Client: The target is a diguanylate cyclase from Vibrionaceae, with the sequence MEDKIIRSIVEITGQRNSVSLGHCLVATLVEMMPIKSVELTHYISTTSMVVAKVSKDAQNDEYEWVYDLPVKEFESHDHQTATVTSQQVGPREYICTYPIPICDDSSAELVVTLSRRPDKYDLLIHGLAKIYRNYLIILHESERDKLTGLLNRKTLEERLSYCFEVVHRPQDEINAWVAIIDLDHFKAINDTYGHMIGDEVLLLFAQQMQNFFTDQEQLFRFGGEEFVVLLPQQDKQACYNRLDSFRRHIESFRFPQVANLTFSCGVCGITRNEYLPTILDHADSALYNAKENGRNQICCYEGDYANRNSNPDDDVELF

The starting minibinder is SEIIKKFEESATNLEGFQEALEKLLKEIEKAKDSEDYEEYKPDAEELFEVAVEALEKLVEKLKKS

Consultant: Every structure and effect here is a prediction, with no binding measurements involved.

Client: What do L24F and K63R do to the binder? Its Leu24 rests against target Ile6, while its Lys63 has no steady partner.

Consultant: The variant is a far poorer predicted binder, with no reliable placement on the target. The phenylalanine ring may be too bulky beside target Ile6, though the paired mutations leave the cause open. The starting design remains the reference.

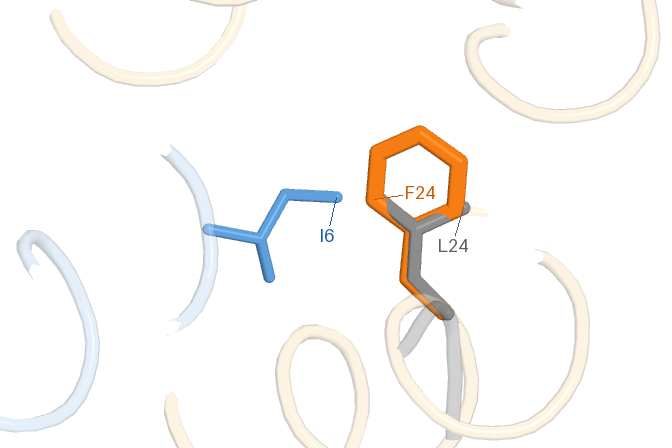
L24F beside target Ile6, with the old side chain gray, the new one orange and target residues blue. In every panel, a dashed line is a polar contact in that particular model; only those that persist from model to model count as bonds in the text.

Client: What about E22K with L55Q? Binder Glu22 grazes target Val10, and binder Leu55 lies against target Ile131 and Asn134.

Consultant: This is a better predicted binder and becomes the reference, carrying both mutations forward. Binder Lys22 packs against target Val10, probably through its long hydrocarbon stem. Binder Gln55 keeps the leucine's partners and adds a hydrogen bond to the backbone of target Ile131. Either could contribute.

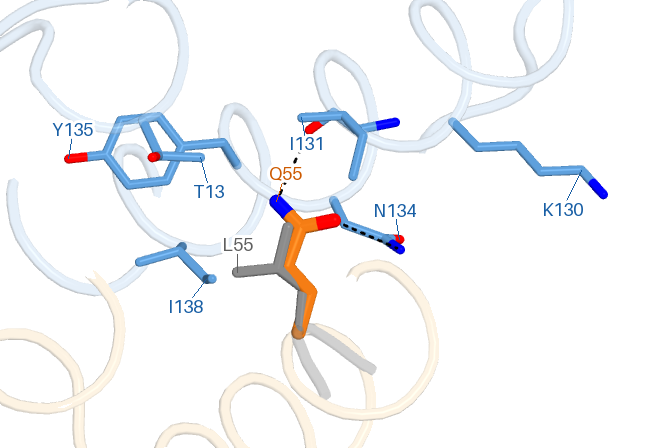
L55Q with target Ile131, Asn134 and their neighbors.

Client: And L47I with F48L? Binder Leu47 touches target Glu2, Ile5 and Ile6. Binder Phe48 sits among target Ile5, Ile9, Leu124, Gly127, Leu128 and Ile131.

Consultant: The pair is predicted to be harmful. Binder Ile47 loses target Ile5, and binder Leu48 no longer reaches target Ile9, Leu128 or Ile131. Thinner packing across this hydrophobic patch may be responsible, but I cannot assign it to one mutation.

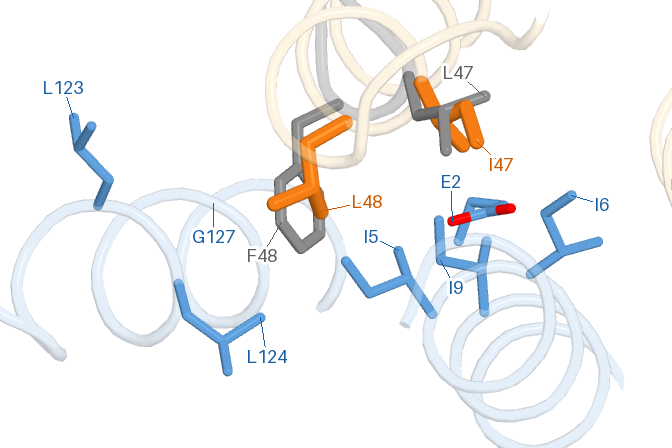
L47I and F48L with target Glu2, Ile5, Ile6, Ile9, Leu124 and Gly127.

Client: How do L25E and A51V fare? Binder Leu25 covers target Asp3, Ile6 and Arg7, while binder Ala51 hardly reaches target Ile9 and Ile131.

Consultant: By the score, the variant is inferior. Binder Val51 now packs against both isoleucines. Binder Glu25 forms a salt bridge with target Arg7 and touches Val10, but leaves Asp3. Putting a charge beside hydrophobic target Ile6 may cost more than the bridge returns.

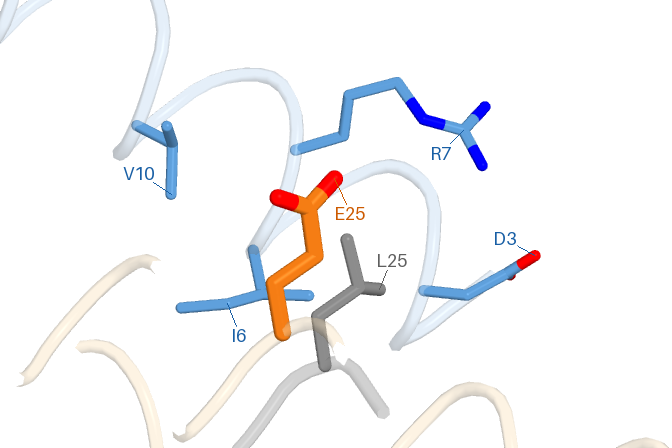
L25E with target Asp3, Ile6, Arg7 and Val10.

Client: Take K32R with L47F. Binder Lys32 makes a salt bridge with target Asp3, and binder Leu47 meets target Glu2, Ile5 and Ile6.

Consultant: That variant is a much poorer predicted binder. Binder Arg32 preserves the bridge, whereas binder Phe47 gives up target Glu2 and Ile5, keeps Ile6 and reaches Ile9. The ring may fit badly where leucine sat, making it the likelier cause.

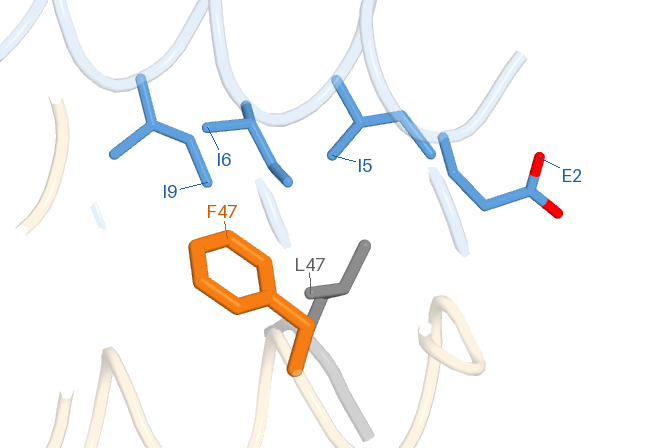
L47F with target Glu2, Ile5, Ile6 and Ile9.

Client: What of K32D and Q55V? They replace the binder lysine paired with target Asp3 and the glutamine bonded to target Ile131's backbone.

Consultant: They are predicted to be very harmful, leaving no dependable model of the complex. Binder Asp32 would probably repel target Asp3. Valine cannot make the glutamine's side-chain hydrogen bond, and it also favors helices less.

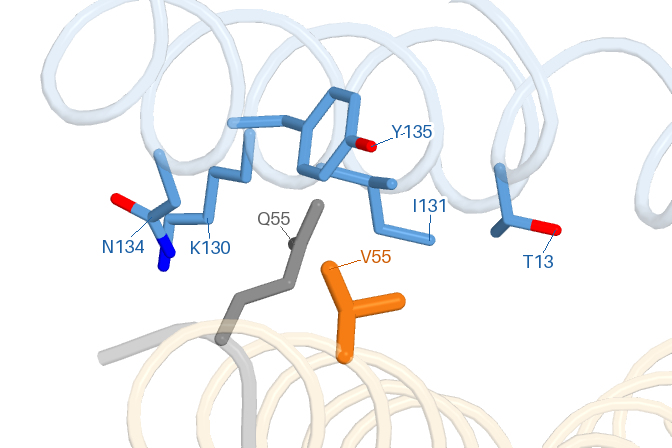
Q55V near target Lys130, Ile131, Asn134 and Tyr135.

Client: Consider K41A with A44V. Binder Lys41 only brushes target Glu2, and binder Ala44 is just within reach of target Ile5 and Leu123.

Consultant: The result is a poorer predicted binder. Binder Ala41 stays peripheral, and binder Val44 packs against target Ile5 and Leu123. These contacts do not explain the decline, although a branched residue early in the binder's third helix might strain it.

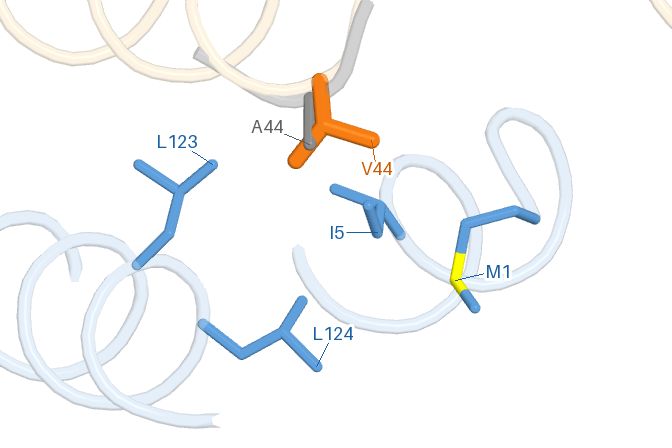
A44V with target Met1, Ile5, Leu123 and Leu124.

Client: Suppose L25E comes with Q55L. Binder Leu25 lies over target Asp3, Ile6 and Arg7, and binder Gln55 against target Ile131 and Asn134.

Consultant: The variant is far inferior by the score. Binder Glu25 loses target Asp3 and forms no salt bridge this time. Binder Leu55 keeps its packing without the hydrogen bond. Since the starting design also has Leu55, I suspect mainly the glutamate.

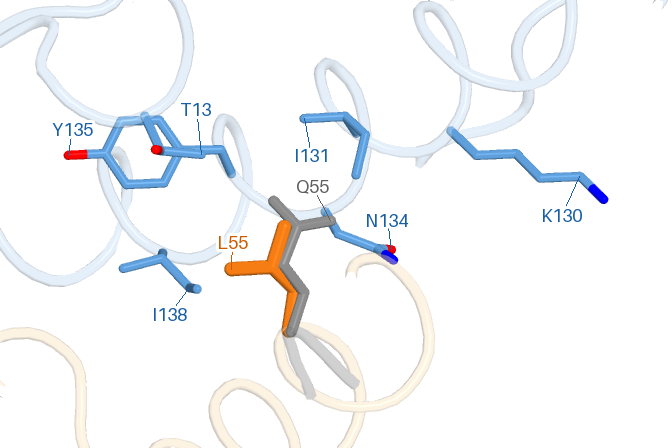
Q55L among target Lys130, Ile131, Asn134, Tyr135 and Ile138.

Client: What happens with K32E and Q55V? Again, binder Lys32 pairs with target Asp3, and binder Gln55 bonds to target Ile131.

Consultant: This too is a far poorer predicted binder, with no trustworthy position on the target. The longer acid offers no rescue, which fits repulsion from target Asp3. However, both acidic variants include binder Val55, so charge cannot take the blame alone.

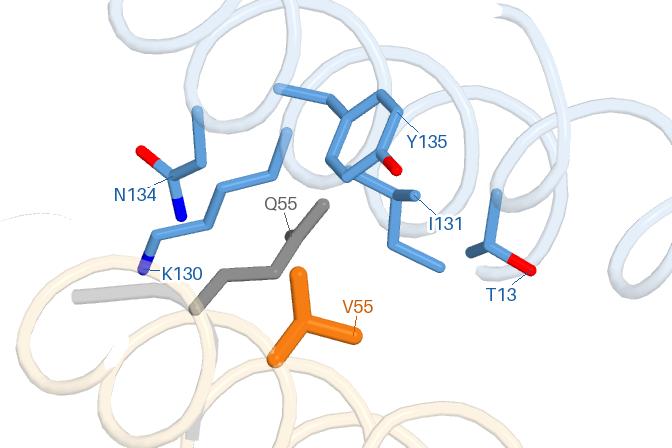
Q55V beside target Ile131 and Asn134.

Client: How about F48L with Q55L? Binder Phe48 spans the patch from target Ile5 and Ile9 to Leu128, and binder Gln55 touches target Ile131 and Asn134.

Consultant: The combination is predicted to be harmless, scoring about level with the reference, which stays. Binder Leu48 again reaches only target Ile5, Leu124 and Gly127, and binder Leu55 packs without the hydrogen bond. Leucine therefore seems tolerable at binder position 48. Its earlier decline may owe something to L47I, or Q55L may compensate here.

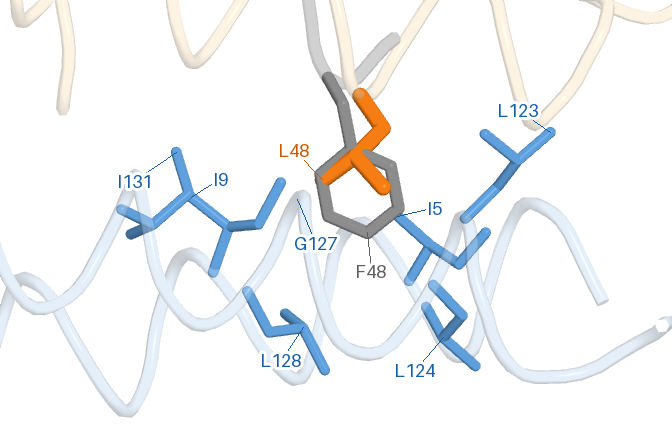
F48L with target Ile5, Ile9, Leu124, Gly127, Leu128 and Ile131.

Client: And L47F with V52W? Binder Leu47 contacts target Glu2, Ile5 and Ile6, while binder Val52 contacts target Lys130 and Ile131.

Consultant: These mutations are predicted to be severely harmful, and no convincing complex emerges. Two large rings may hold the binder's helix away from the target. Both variants with binder Phe47 fare badly, so the tryptophan's own effect is unclear.

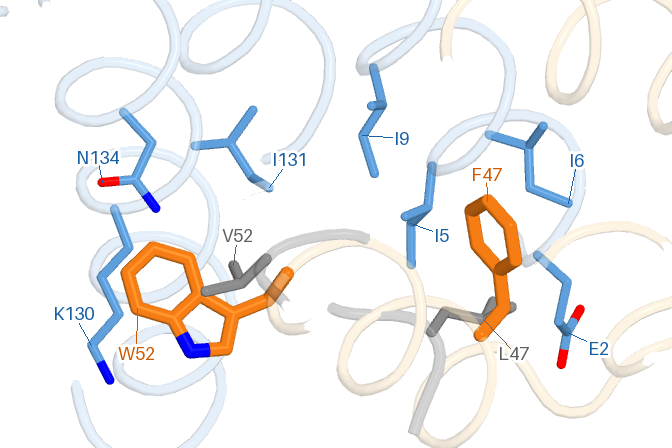
L47F and V52W with target Glu2, Ile5, Ile6, Lys130 and Ile131.

Client: What do you expect from F48Q with S65G? Binder Phe48 occupies the hydrophobic patch around target Ile5 and Leu124, and the binder's terminal Ser65 has no lasting contact.

Consultant: The variant is a much poorer predicted binder, and its placement is uncertain. A polar amide probably suits this greasy surface badly, whereas leucine at least preserves hydrophobic character. The terminal mutation seems a less likely cause.

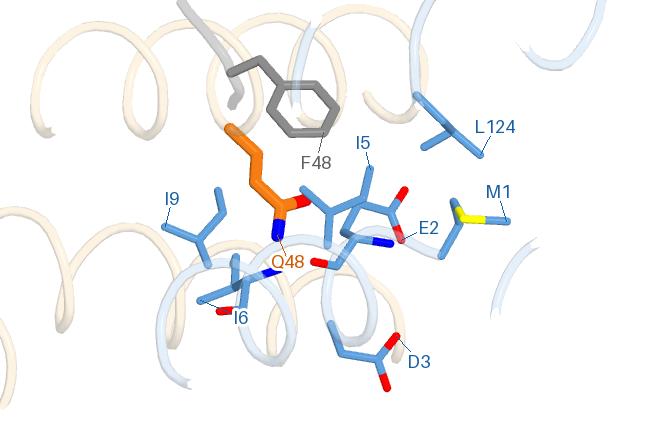
F48Q laid onto the reference's pose, near target Ile5, Ile6, Ile9 and Leu124.

Client: What about I28Y with Q55L? Binder Ile28 touches target Glu2 and Ile6, and binder Gln55 has its hydrogen bond to target Ile131.

Consultant: This variant is superior by the score and becomes the reference, with both mutations retained. Binder Tyr28 keeps the same partners, perhaps covering target Ile6 more broadly while its polar tip suits the acidic surroundings. Binder Leu55 still packs against target Ile131 and Asn134, so the hydrogen bond appears dispensable. Elsewhere, binder Leu14, Phe17 and Leu21 regain target Tyr135, Ile9 and Ile6, respectively. Neither mutation is tested alone here.

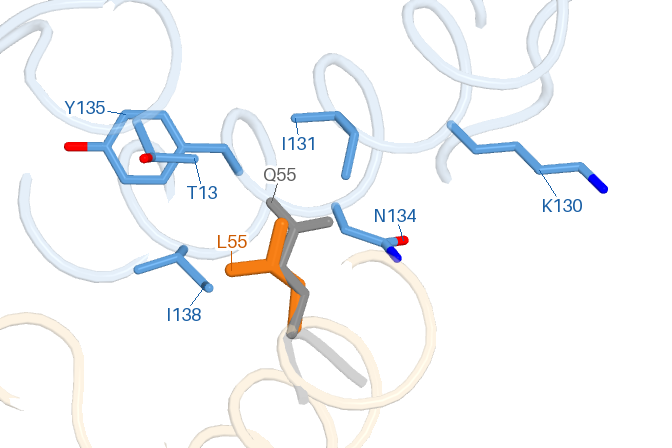
Q55L with target Thr13, Ile131, Asn134 and Ile138.

Client: How does L24K with D43A compare? Binder Leu24 leans on target Ile6, and binder Asp43 skims target Glu2.

Consultant: It is far inferior by the score, with no credible bound arrangement. Lysine would bring a charge to a hydrophobic contact. Together with the phenylalanine variant, this suggests that binder position 24 needs both leucine's size and its chemistry, though D43A may contribute.

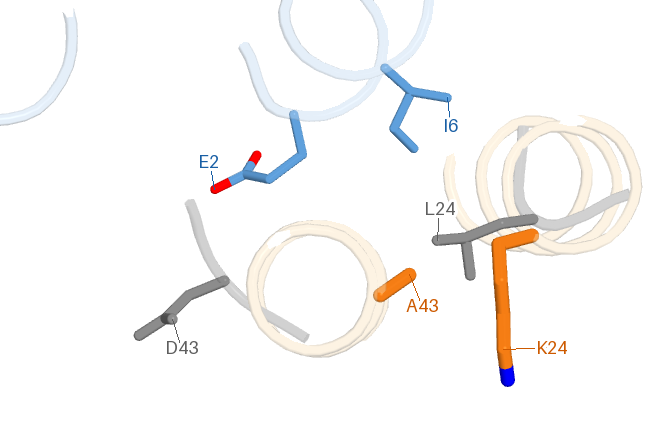
L24K and D43A laid onto the reference's pose, beside target Glu2 and Ile6.

Client: What about V52I with K63R? Binder Val52 touches target Lys130 and Ile131, with a backbone hydrogen bond to Asn134. Binder Lys63 grazes target Ile137 and Glu141.

Consultant: The pair is predicted to be harmless but brings no gain, so the reference stands. Binder Ile52 keeps the valine's contacts, and binder Arg63 only brushes target Ile137. That tolerance points toward L24F as the trouble in the first variant.

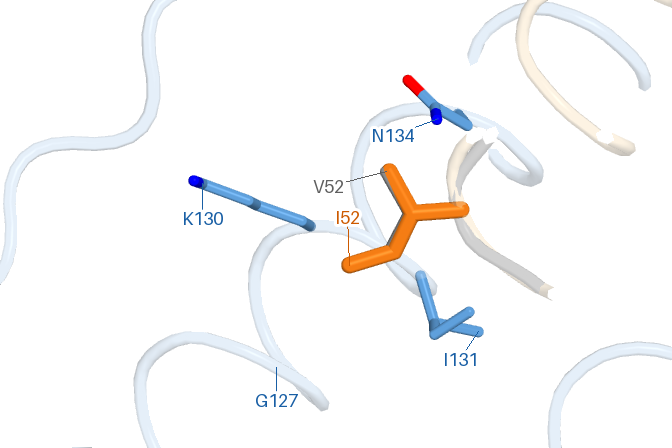
V52I with target Gly127, Lys130, Ile131 and Asn134.

Client: And K22Q with L25E? Binder Lys22 rests on target Val10, and binder Leu25 on target Asp3, Ile6 and Arg7.

Consultant: This makes a far poorer predicted binder. Binder Gln22 scarcely reaches target Val10, and binder Glu25 bridges to target Arg7 but loses Asp3. Every variant with that glutamate declines, with or without the bridge, suggesting that hydrophobic cover matters more here.

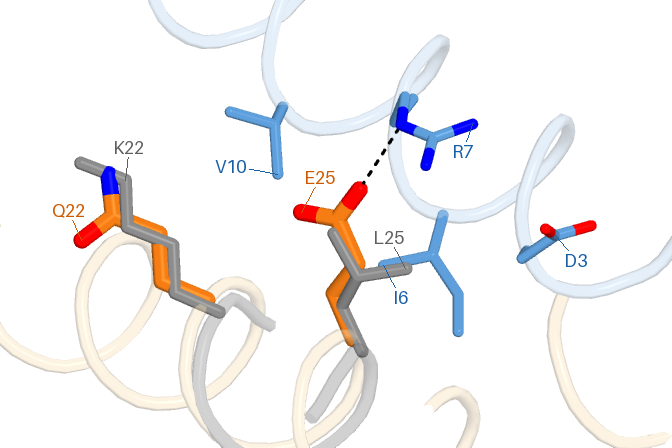
K22Q and L25E with target Asp3, Ile6, Arg7 and Val10.

Client: What do V52I and V59I do? Binder Val52 meets target Lys130, Ile131 and Asn134, while binder Val59 meets target Asn134, Ile137 and Ile138.

Consultant: The score is essentially unchanged, and the reference stays. Both isoleucines keep the valines' contacts. There seems to be room for an extra carbon at each position, but little reward for it.

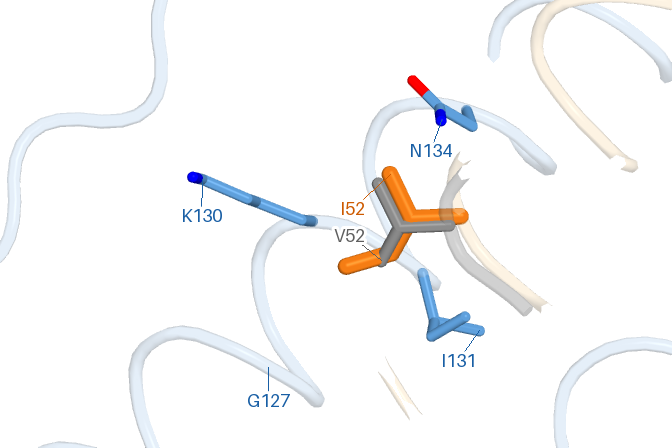
V52I beside target Lys130, Ile131 and Asn134.

Client: Which design is best overall?

Consultant: The reference established by I28Y and Q55L is a far better predicted binder than the start, with a confidently modelled interface. Because binder position 55 returns to leucine, its net mutations are E22K and I28Y.

Its sequence is SEIIKKFEESATNLEGFQEALKKLLKEYEKAKDSEDYEEYKPDAEELFEVAVEALEKLVEKLKKS

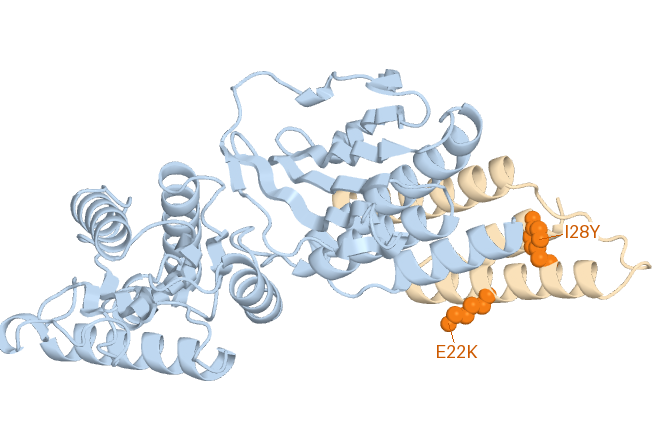
The final complex, with the target pale blue, the binder pale orange and the E22K and I28Y side chains as orange spheres.

Client: What does this target want from a binder?

Consultant: The predictions favor two binder helices covering a largely hydrophobic helical surface, although paired mutations make individual preferences tentative.

On one helix, they favor binder Phe17, Leu21, Leu24 and Leu25 over target Ile6, Ile9, Val10 and Thr13, with binder Lys22 against target Val10 and binder Tyr28 by target Glu2 and Ile6. Binder Gln18 supplies hydrogen bonds to target Val10 and Thr13, and binder Glu29 pairs with target Arg7.

On the other helix, they favor leucine at binder position 47 and a hydrophobic residue, phenylalanine or possibly leucine, at 48, facing target Ile5 and Leu124. Valine or isoleucine suits binder positions 52 and 59, and leucine or glutamine suits 55, along target Ile131, Asn134 and Ile138.

The predictions argue against charges at binder positions 24 and 25, phenylalanine at 24 or 47, glutamine at 48, and an acid at 32 combined with valine at 55. An added contact or salt bridge does not by itself make a better predicted binder.